User: The target is a DUF2188 domain-containing protein from Actinomycetes, possibly one domain of it: MPGRPDPAGTSEGPAGGAAADAPWTWRYETADGHVTGHSETFDSQSDAETWLGTEFEDLLEHGVDKVTLLEGERVAYGMSLHES

The starting design is a 94-residue minibinder: GIEEEIEELAELLVENGGFKEAASIFAELIKDKKAKFIVRMGIYRFDEAEDKEQYKYYLRLFLDRVEEYREKEEDKKPLEILYLIARAFLEELE

Modelled complex:
Amino acid sequence: MPGRPDPAGTSEGPAGGAAADAPWTWRYETADGHVTGHSETFDSQSDAETWLGTEFEDLLEHGVDKVTLLEGERVAYGMSLHES
Amino acid sequence: GIEEEIEELAELLVENGGFKEAASIFAELIKDKKAKFIVRMGIYRFDEAEDKEQYKYYLRLFLDRVEEYREKEEDKKPLEILYLIARAFLEELE
Repeated sequence: MPGRPDPAGTSEGPAGGAAADAPWTWRYETADGHVTGHSETFDSQSDAETWLGTEFEDLLEHGVDKVTLLEGERVAYGMSLHES
Repeated sequence: GIEEEIEELAELLVENGGFKEAASIFAELIKDKKAKFIVRMGIYRFDEAEDKEQYKYYLRLFLDRVEEYREKEEDKKPLEILYLIARAFLEELE
């Protein structure tokens, strides 16, 4: 279920080509803090966030309670998949 | 009108609490689960904003996302208010 077609194979416009920076991923977590997996990689924060908007219900069904957005190892932010 | 009232609210909230707190109030009123989640994600993104330019960039992204959902009848009111709040905040920063 997690895992989209590989976006890394798409050639982008050259303005951003100077840095093949660390990829963007979502880290999957349970409410008690266990890491249960990671998404595939994305080329940008926007792509990662668009993907999550389509996939969060499936992640909930598979026991993921929280996600953390990573750029390589840098934590960008985290959020619960549950409604507040 | 209503737009003027929202702009006054945004001015007060810029001074006292910022965009995230204001937007969270109206995000709770969204009924469509996907729209609500996307709005919540956009609000959490501001946790990493480190300077004024990044804040403005995230506000522009938030406006784009809300506009995608604003035409749906079910949540038109809270999404319209969120749009106006984000636009008022962006104007205050520019």

Where do they meet?

Reply: The structures and the effects of mutations are all computational predictions, not measurements. The binder uses its third helix. Its Phe37, Ile38, Met41 and Tyr44 cover a largely nonpolar patch formed by target Leu52, Gly53, Phe56, Tyr77, Met79 and Leu81. Around this patch, binder Arg40 hydrogen-bonds to the target's backbone, while binder Arg45 and Glu48 form salt bridges with target Glu49 and Arg74, respectively.

User: What do the binder mutations F37I, Y44E, L61R and E91R do together?

Reply: Binder Phe37 touches target Leu52, Gly53, Phe56, Met79 and Leu81, and Tyr44 meets target Tyr77 and Met79. Binder Leu61 and Glu91 make no lasting contact. Predicted binding is improved, and this mutant becomes the working design. Ile37 keeps target Phe56 and Met79, Glu44 keeps target Tyr77, and Arg61 hydrogen-bonds to target Ser46, while Arg91 stays free. Binder Lys33 and Met41 also gain target Phe56 and Trp26, respectively. Recruiting the fourth helix through Arg61 may help, but no mutation can be credited alone.

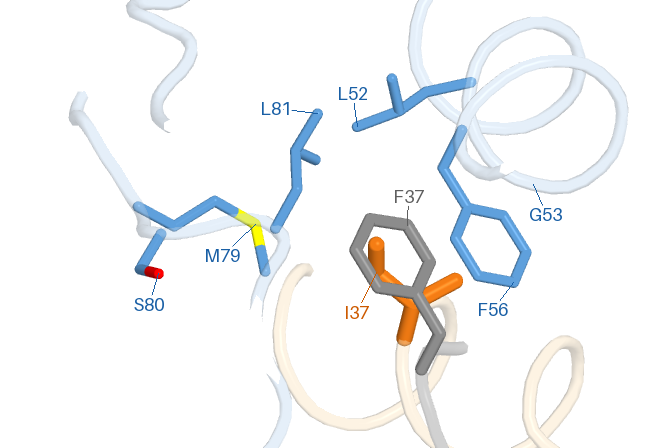
F37I near target Leu52, Phe56, Met79 and Leu81, with the old side chain gray, the new one orange and target residues blue. Throughout, dashed lines are the polar contacts of just the one model drawn; only those that persist from model to model count as bonds in the text.

User: What about K33R, K34W, R40M and E48Y?

Reply: Binder Lys33 and Lys34 rest on target Phe56 and Gly53, respectively. Arg40 touches target Met79 and bonds to the backbone of Ser80 and His82, while binder Glu48 meets target Arg74 and Ala76. The set is predicted to be strongly deleterious. No reliable complex emerges, perhaps because polar bonds are lost or tryptophan crowds the surface.

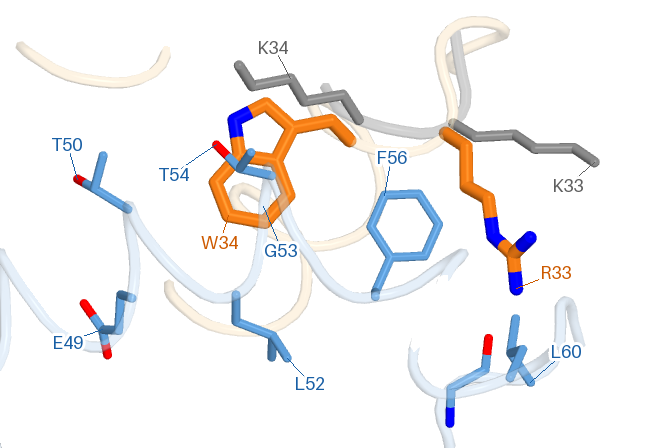
K34W and K33R overlaid on the earlier pose, near target Gly53 and Phe56.

User: And K34N, I37E, R45K and R65Q?

Reply: Binder Lys34 touches target Gly53, Ile37 covers target Phe56 and Met79, Arg45 meets target Gln45, and Arg65 grazes target Ser46 and Glu49. Predicted binding is greatly reduced, with no dependable placement of the binder. A charge at position 37, facing nonpolar residues, is one plausible cause.

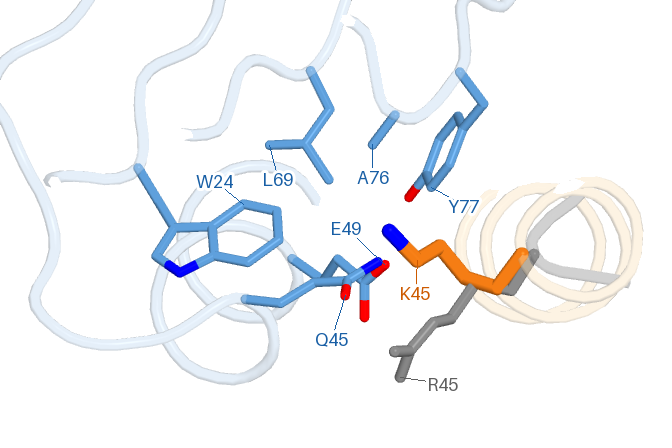
R45K overlaid on the earlier pose, near target Gln45, Glu49 and Tyr77.

User: What does K34I do alone?

Reply: Binder Lys34 lies against target Gly53. Replacing it is predicted to be highly deleterious, and the arrangement of the complex becomes uncertain. Glycine leaves the target helix's backbone exposed, and a long, flexible lysine may lie across it better than a branched isoleucine.

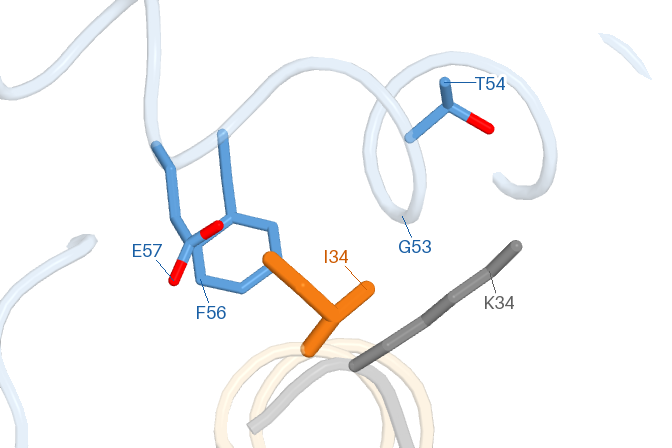
K34I overlaid on the earlier pose, near target Gly53, Thr54, Phe56 and Glu57.

User: How does Y58Q fare?

Reply: Tyr58, on the binder's fourth helix, has no stable contact with the target. The mutation is predicted to be beneficial and joins the working design. Gln58 has no stable partner here either, so contacts do not explain the gain.

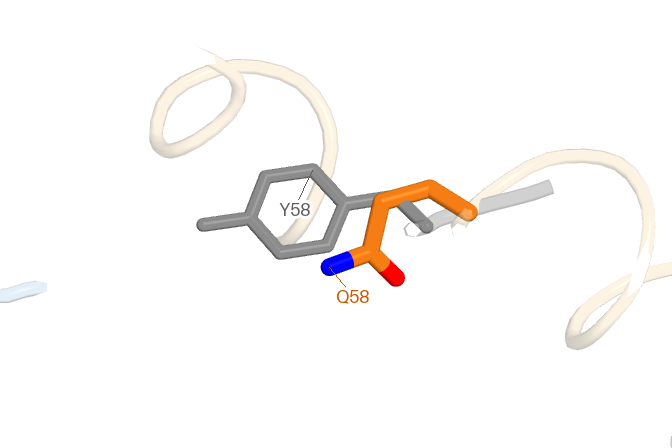
Y58Q, with no target residue near enough to draw.

User: What happens with K34S, M41L, R45D and R61Q?

Reply: Binder Lys34 touches target Gly53, and Met41 nestles among target Trp26, Glu49, Leu52, Tyr77 and Met79. Binder Arg45 and Arg61 both bond to target Ser46 and Glu49. Predicted binding drops sharply, leaving no trustworthy pose. Removing both arginines and placing an acid near target Glu49 may contribute, though the other mutations could too.

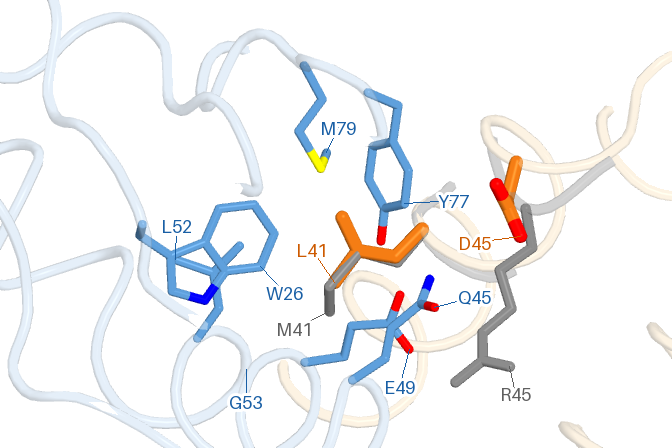
M41L and R45D near target Trp26, Gln45, Glu49 and Tyr77.

User: And E44D?

Reply: Binder Glu44 leans on target Tyr77. This mutation is predicted to be strongly deleterious, and the binder has no reliable position. Aspartate keeps the charge but is a methylene shorter. Since both tyrosine and glutamate reach the target ring, length probably matters.

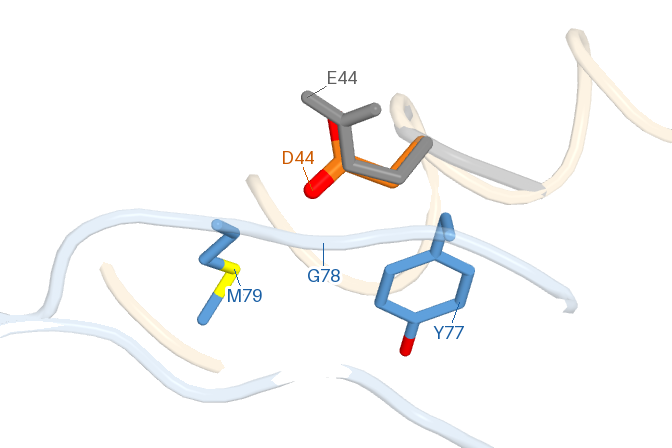
E44D overlaid on the earlier pose, near target Tyr77, Gly78 and Met79.

User: What about R40Y with M41L?

Reply: Binder Arg40 touches target Met79 and bonds to the backbone of Ser80 and His82, while binder Met41 fills the patch around target Trp26 and Leu52. Predicted binding is much reduced, with no convincing complex. Tyrosine cannot reproduce arginine's hydrogen bonding, and leucine has less reach than methionine, so either could be responsible.

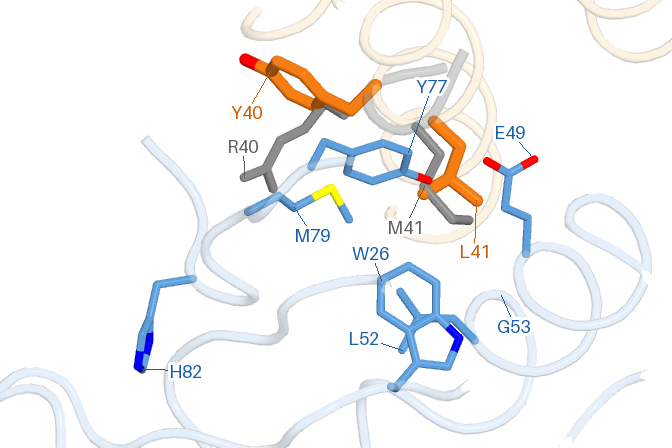
M41L and R40Y overlaid on the earlier pose, near target Trp26, Leu52, Met79 and His82.

User: What does K36H do?

Reply: Binder Lys36 only brushes target Glu83. The predicted effect is strongly deleterious, and no dependable pose remains. Histidine is shorter and mostly uncharged, so lost attraction may contribute, but so light a contact hardly explains the size of the drop.

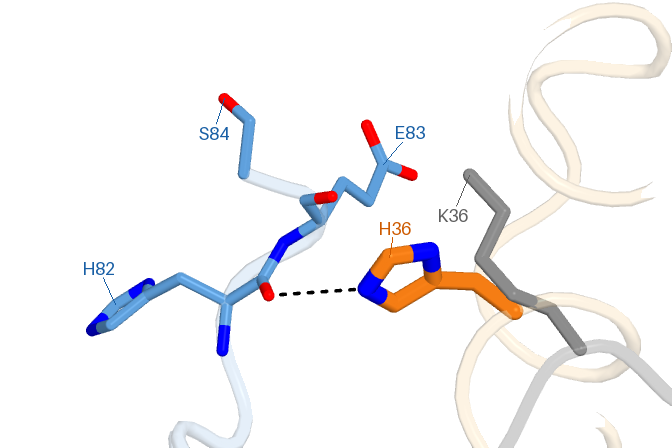
K36H near target His82, Glu83 and Ser84.

User: And P78T?

Reply: Pro78, in the binder's fifth helix, has no lasting target contact. Predicted binding is improved, so the working design takes this mutation. Thr78 is also off the interface. Restoring a backbone amide hydrogen might suit the helix, but the contacts offer no explanation.

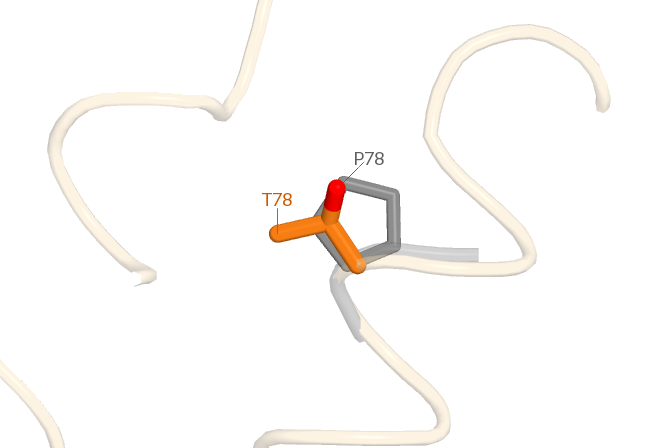
P78T, with the old binder overlaid on the new pose and no target residue near enough to draw.

User: How does K34N fare by itself?

Reply: Binder Lys34 still rests on target Gly53. Predicted binding is greatly reduced. Asn34 only skims target Gly53, Phe56 and Glu57, while binder Ile38 settles against that glycine. Asparagine may be too short and polar to replace lysine's hydrocarbon stem, and it lacks the charge.

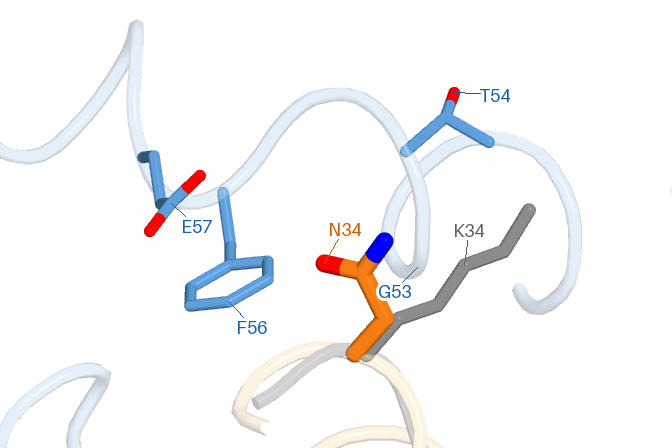
K34N near target Gly53, Phe56 and Glu57.

User: And K34I in the current working design?

Reply: It replaces the same binder lysine over target Gly53, and is again predicted to be highly deleterious. Ile34 finds no steady partner and the binder shifts, separating its Arg45 from target Gln45 and its Glu48 from target Gln45 and Ala76. Nonpolar character alone seems insufficient at position 34.

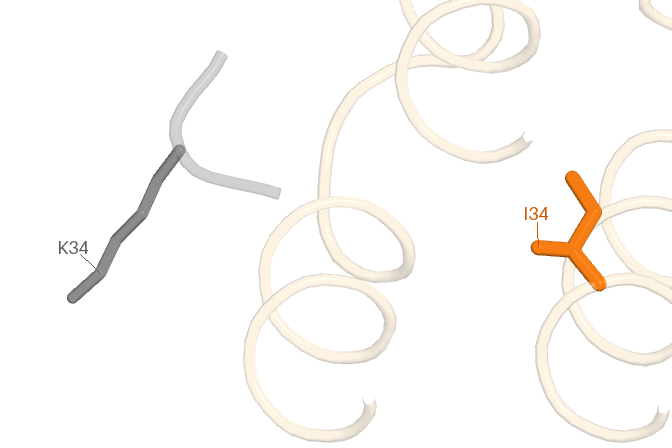
K34I, with the old binder overlaid on the new pose and no target residue near enough to draw.

User: What about E28N?

Reply: Glu28, on the binder's second helix, makes no persistent target contact. Predicted binding is essentially unchanged, and the working design keeps Glu28. Asn28 makes no such contact either, which probably explains the neutral result.

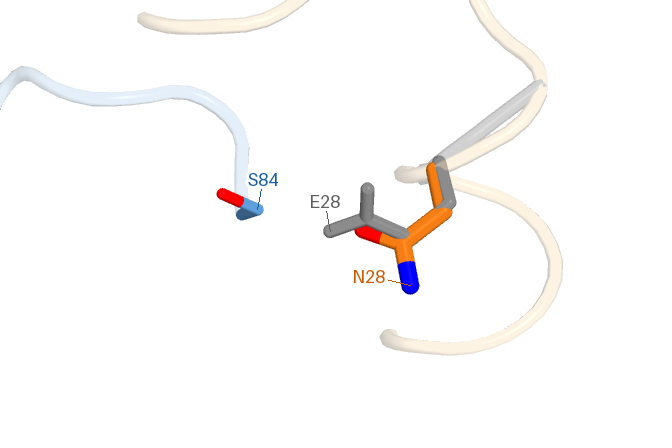
E28N with target Ser84.

User: What do K33R, K34R, I38T and R45L do?

Reply: Binder Lys33 and Lys34 touch target Phe56 and Gly53, Ile38 grazes target Glu49 and Gly53, and Arg45 meets target Gln45 and Glu49. Predicted binding falls steeply. Arg33 gains salt bridges to target Glu57 and Glu83, Arg34 keeps target Gly53, Thr38 loses contact, and Leu45 reaches target Tyr77. Binder Arg65 pairs with target Glu49, but binder Glu48 and Arg61 lose hydrogen bonds to target Gln45 and Ser46. The new salt bridges apparently cannot offset the other changes.

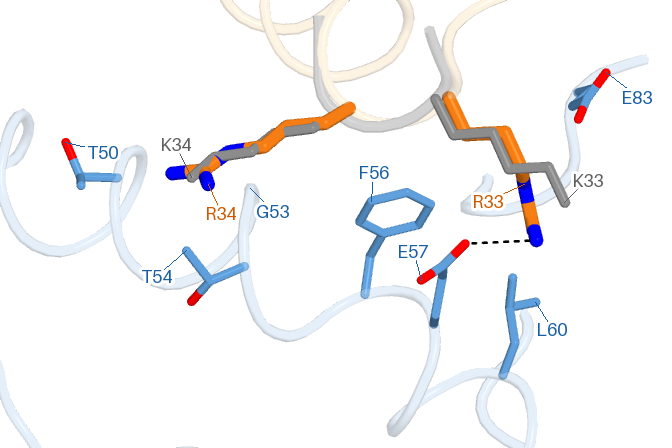
K33R and K34R near target Gly53, Phe56, Glu57 and Glu83.

User: And E48Y alone?

Reply: Binder Glu48 hydrogen-bonds to target Gln45 and touches Ala76. The mutation is predicted to be strongly deleterious. Tyr48 lies against target Ala76 and Tyr77 without that bond, while binder Arg45 loses target Gln45 and binder Arg61 loses target Ser46. The bulky ring may disturb this polar edge.

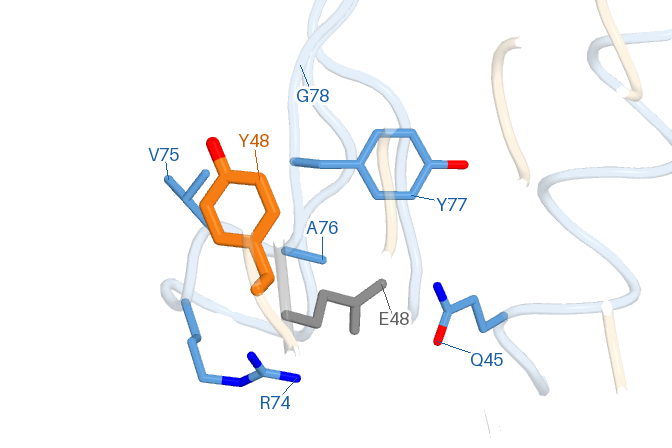
E48Y near target Gln45, Ala76 and Tyr77.

User: How about E28R, M41I, E48K and R61I?

Reply: Binder Glu28 is free, Met41 occupies the central patch, Glu48 bonds to target Gln45, and Arg61 bonds to target Ser46 and Glu49. Predicted binding is reduced. Arg28 just reaches target Ser84, Ile41 loses target Trp26 and Tyr77, and binder Lys48 and Ile61 disengage, although binder Arg65 pairs with target Glu49. Thinner packing and lost polar bonds may both count.

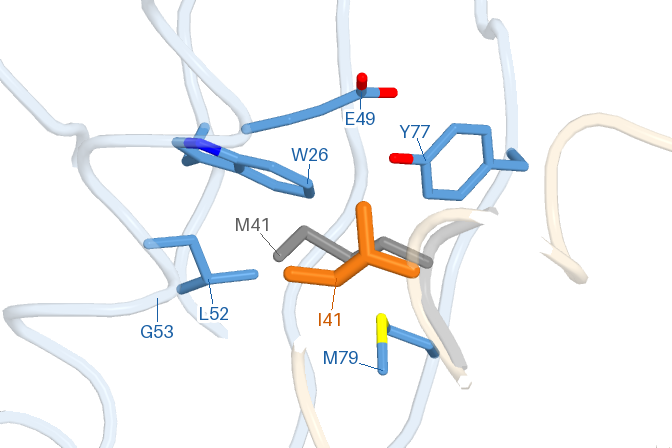
M41I near target Trp26, Leu52, Tyr77 and Met79.

User: What happens with E48N and D75E?

Reply: Binder Glu48 meets target Gln45 and Ala76, while Asp75, in a binder loop, has no steady partner. The pair is predicted to be deleterious. Asn48 hydrogen-bonds to the backbone of target Ala76, binder Glu75 stays free, and binder Arg61 loses its salt bridge to target Glu49, which may account for the decline.

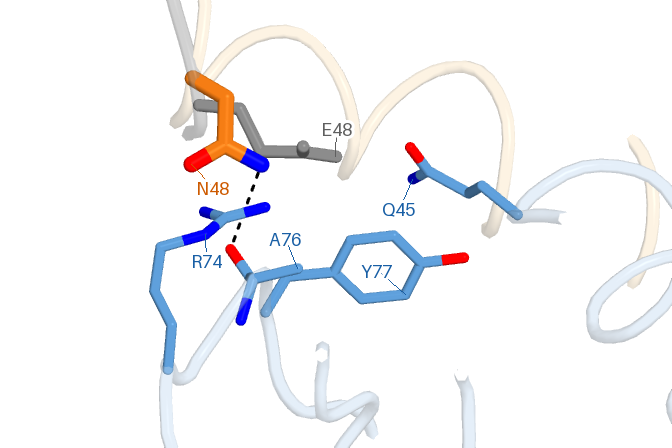
E48N near target Gln45, Arg74, Ala76 and Tyr77.

User: And K36A with E50G?

Reply: Binder Lys36 now forms a salt bridge with target Glu83, and Glu50, in a binder loop, has no lasting contact. This mutant's predicted binding is reduced. Neither new residue engages the target. The missing bridge is a likely cause, though glycine could also loosen the loop.

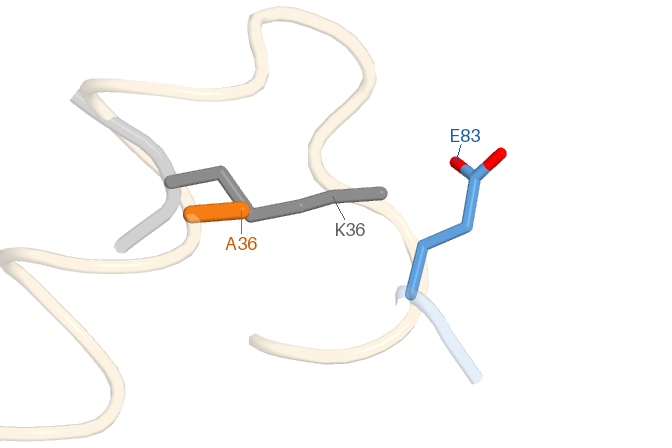
K36A with target Glu83.

User: What about R45A with E48N?

Reply: Binder Arg45 touches target Gln45 and pairs with target Glu49, while binder Glu48 meets target Gln45 and Ala76. The combination is predicted to be beneficial and becomes the working design. Ala45 and Asn48 both rest on target Tyr77. Binder Gln58 gains a hydrogen bond to target Gln45, Arg61 touches the same residue, and Arg65 bonds to the backbone of target Ser46. The small alanine may let the fourth helix approach, but R45A is never tested alone. The different outcome of E48N alongside D75E suggests that context matters.

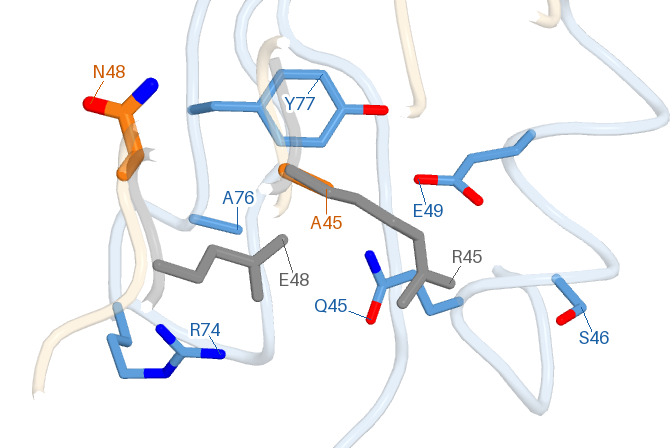
R45A and E48N near target Gln45, Ser46, Glu49 and Tyr77.

User: Which design is best overall?

Reply: The current working design, carrying F37I, Y44E, R45A, E48N, Y58Q, L61R, P78T and E91R. Its predicted binding is greatly improved over the start, and its interface is modelled with confidence.

Its sequence is: GIEEEIEELAELLVENGGFKEAASIFAELIKDKKAKIIVRMGIEAFDNAEDKEQYKYQLRRFLDRVEEYREKEEDKKTLEILYLIARAFLRELE

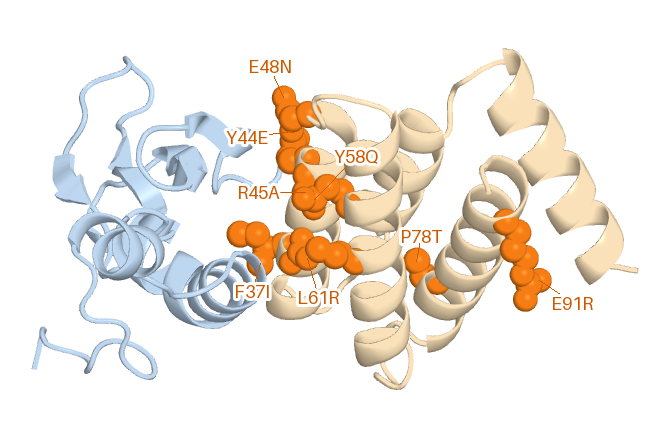
The final complex, with the target pale blue, the binder pale orange and side chains that differ from the start as orange spheres.

User: What does this target want from a binder?

Reply: The predictions favor a helix with a nonpolar center: binder Ile37 on target Phe56 and Met79, and a long, flexible Met41 among target Trp26, Leu52, Tyr77 and Met79. Beside it, they favor long, positive side chains, with binder Lys34 over target Gly53, Lys36 paired with target Glu83, and Arg40 bonded to the backbone of target Ser80 and His82. Single mutations support both lysines, whereas binder positions 37, 40 and 41 change only in combinations.

Around target Tyr77, they favor binder Glu44 for its reach, with the compact pair Ala45 and Asn48. Polar side chains complete the rim: binder Gln58, Arg61 and Arg65 engage target Gln45, Ser46, Glu49 and Thr50, and binder Glu50 pairs with target Arg74.

In the binder, the predictions argue against isoleucine or asparagine at 34, histidine at 36, aspartate at 44 and tyrosine at 48. Less certainly, they disfavor acids at 37 or 45, branched residues at 41, and the loss of Arg40 or Arg61.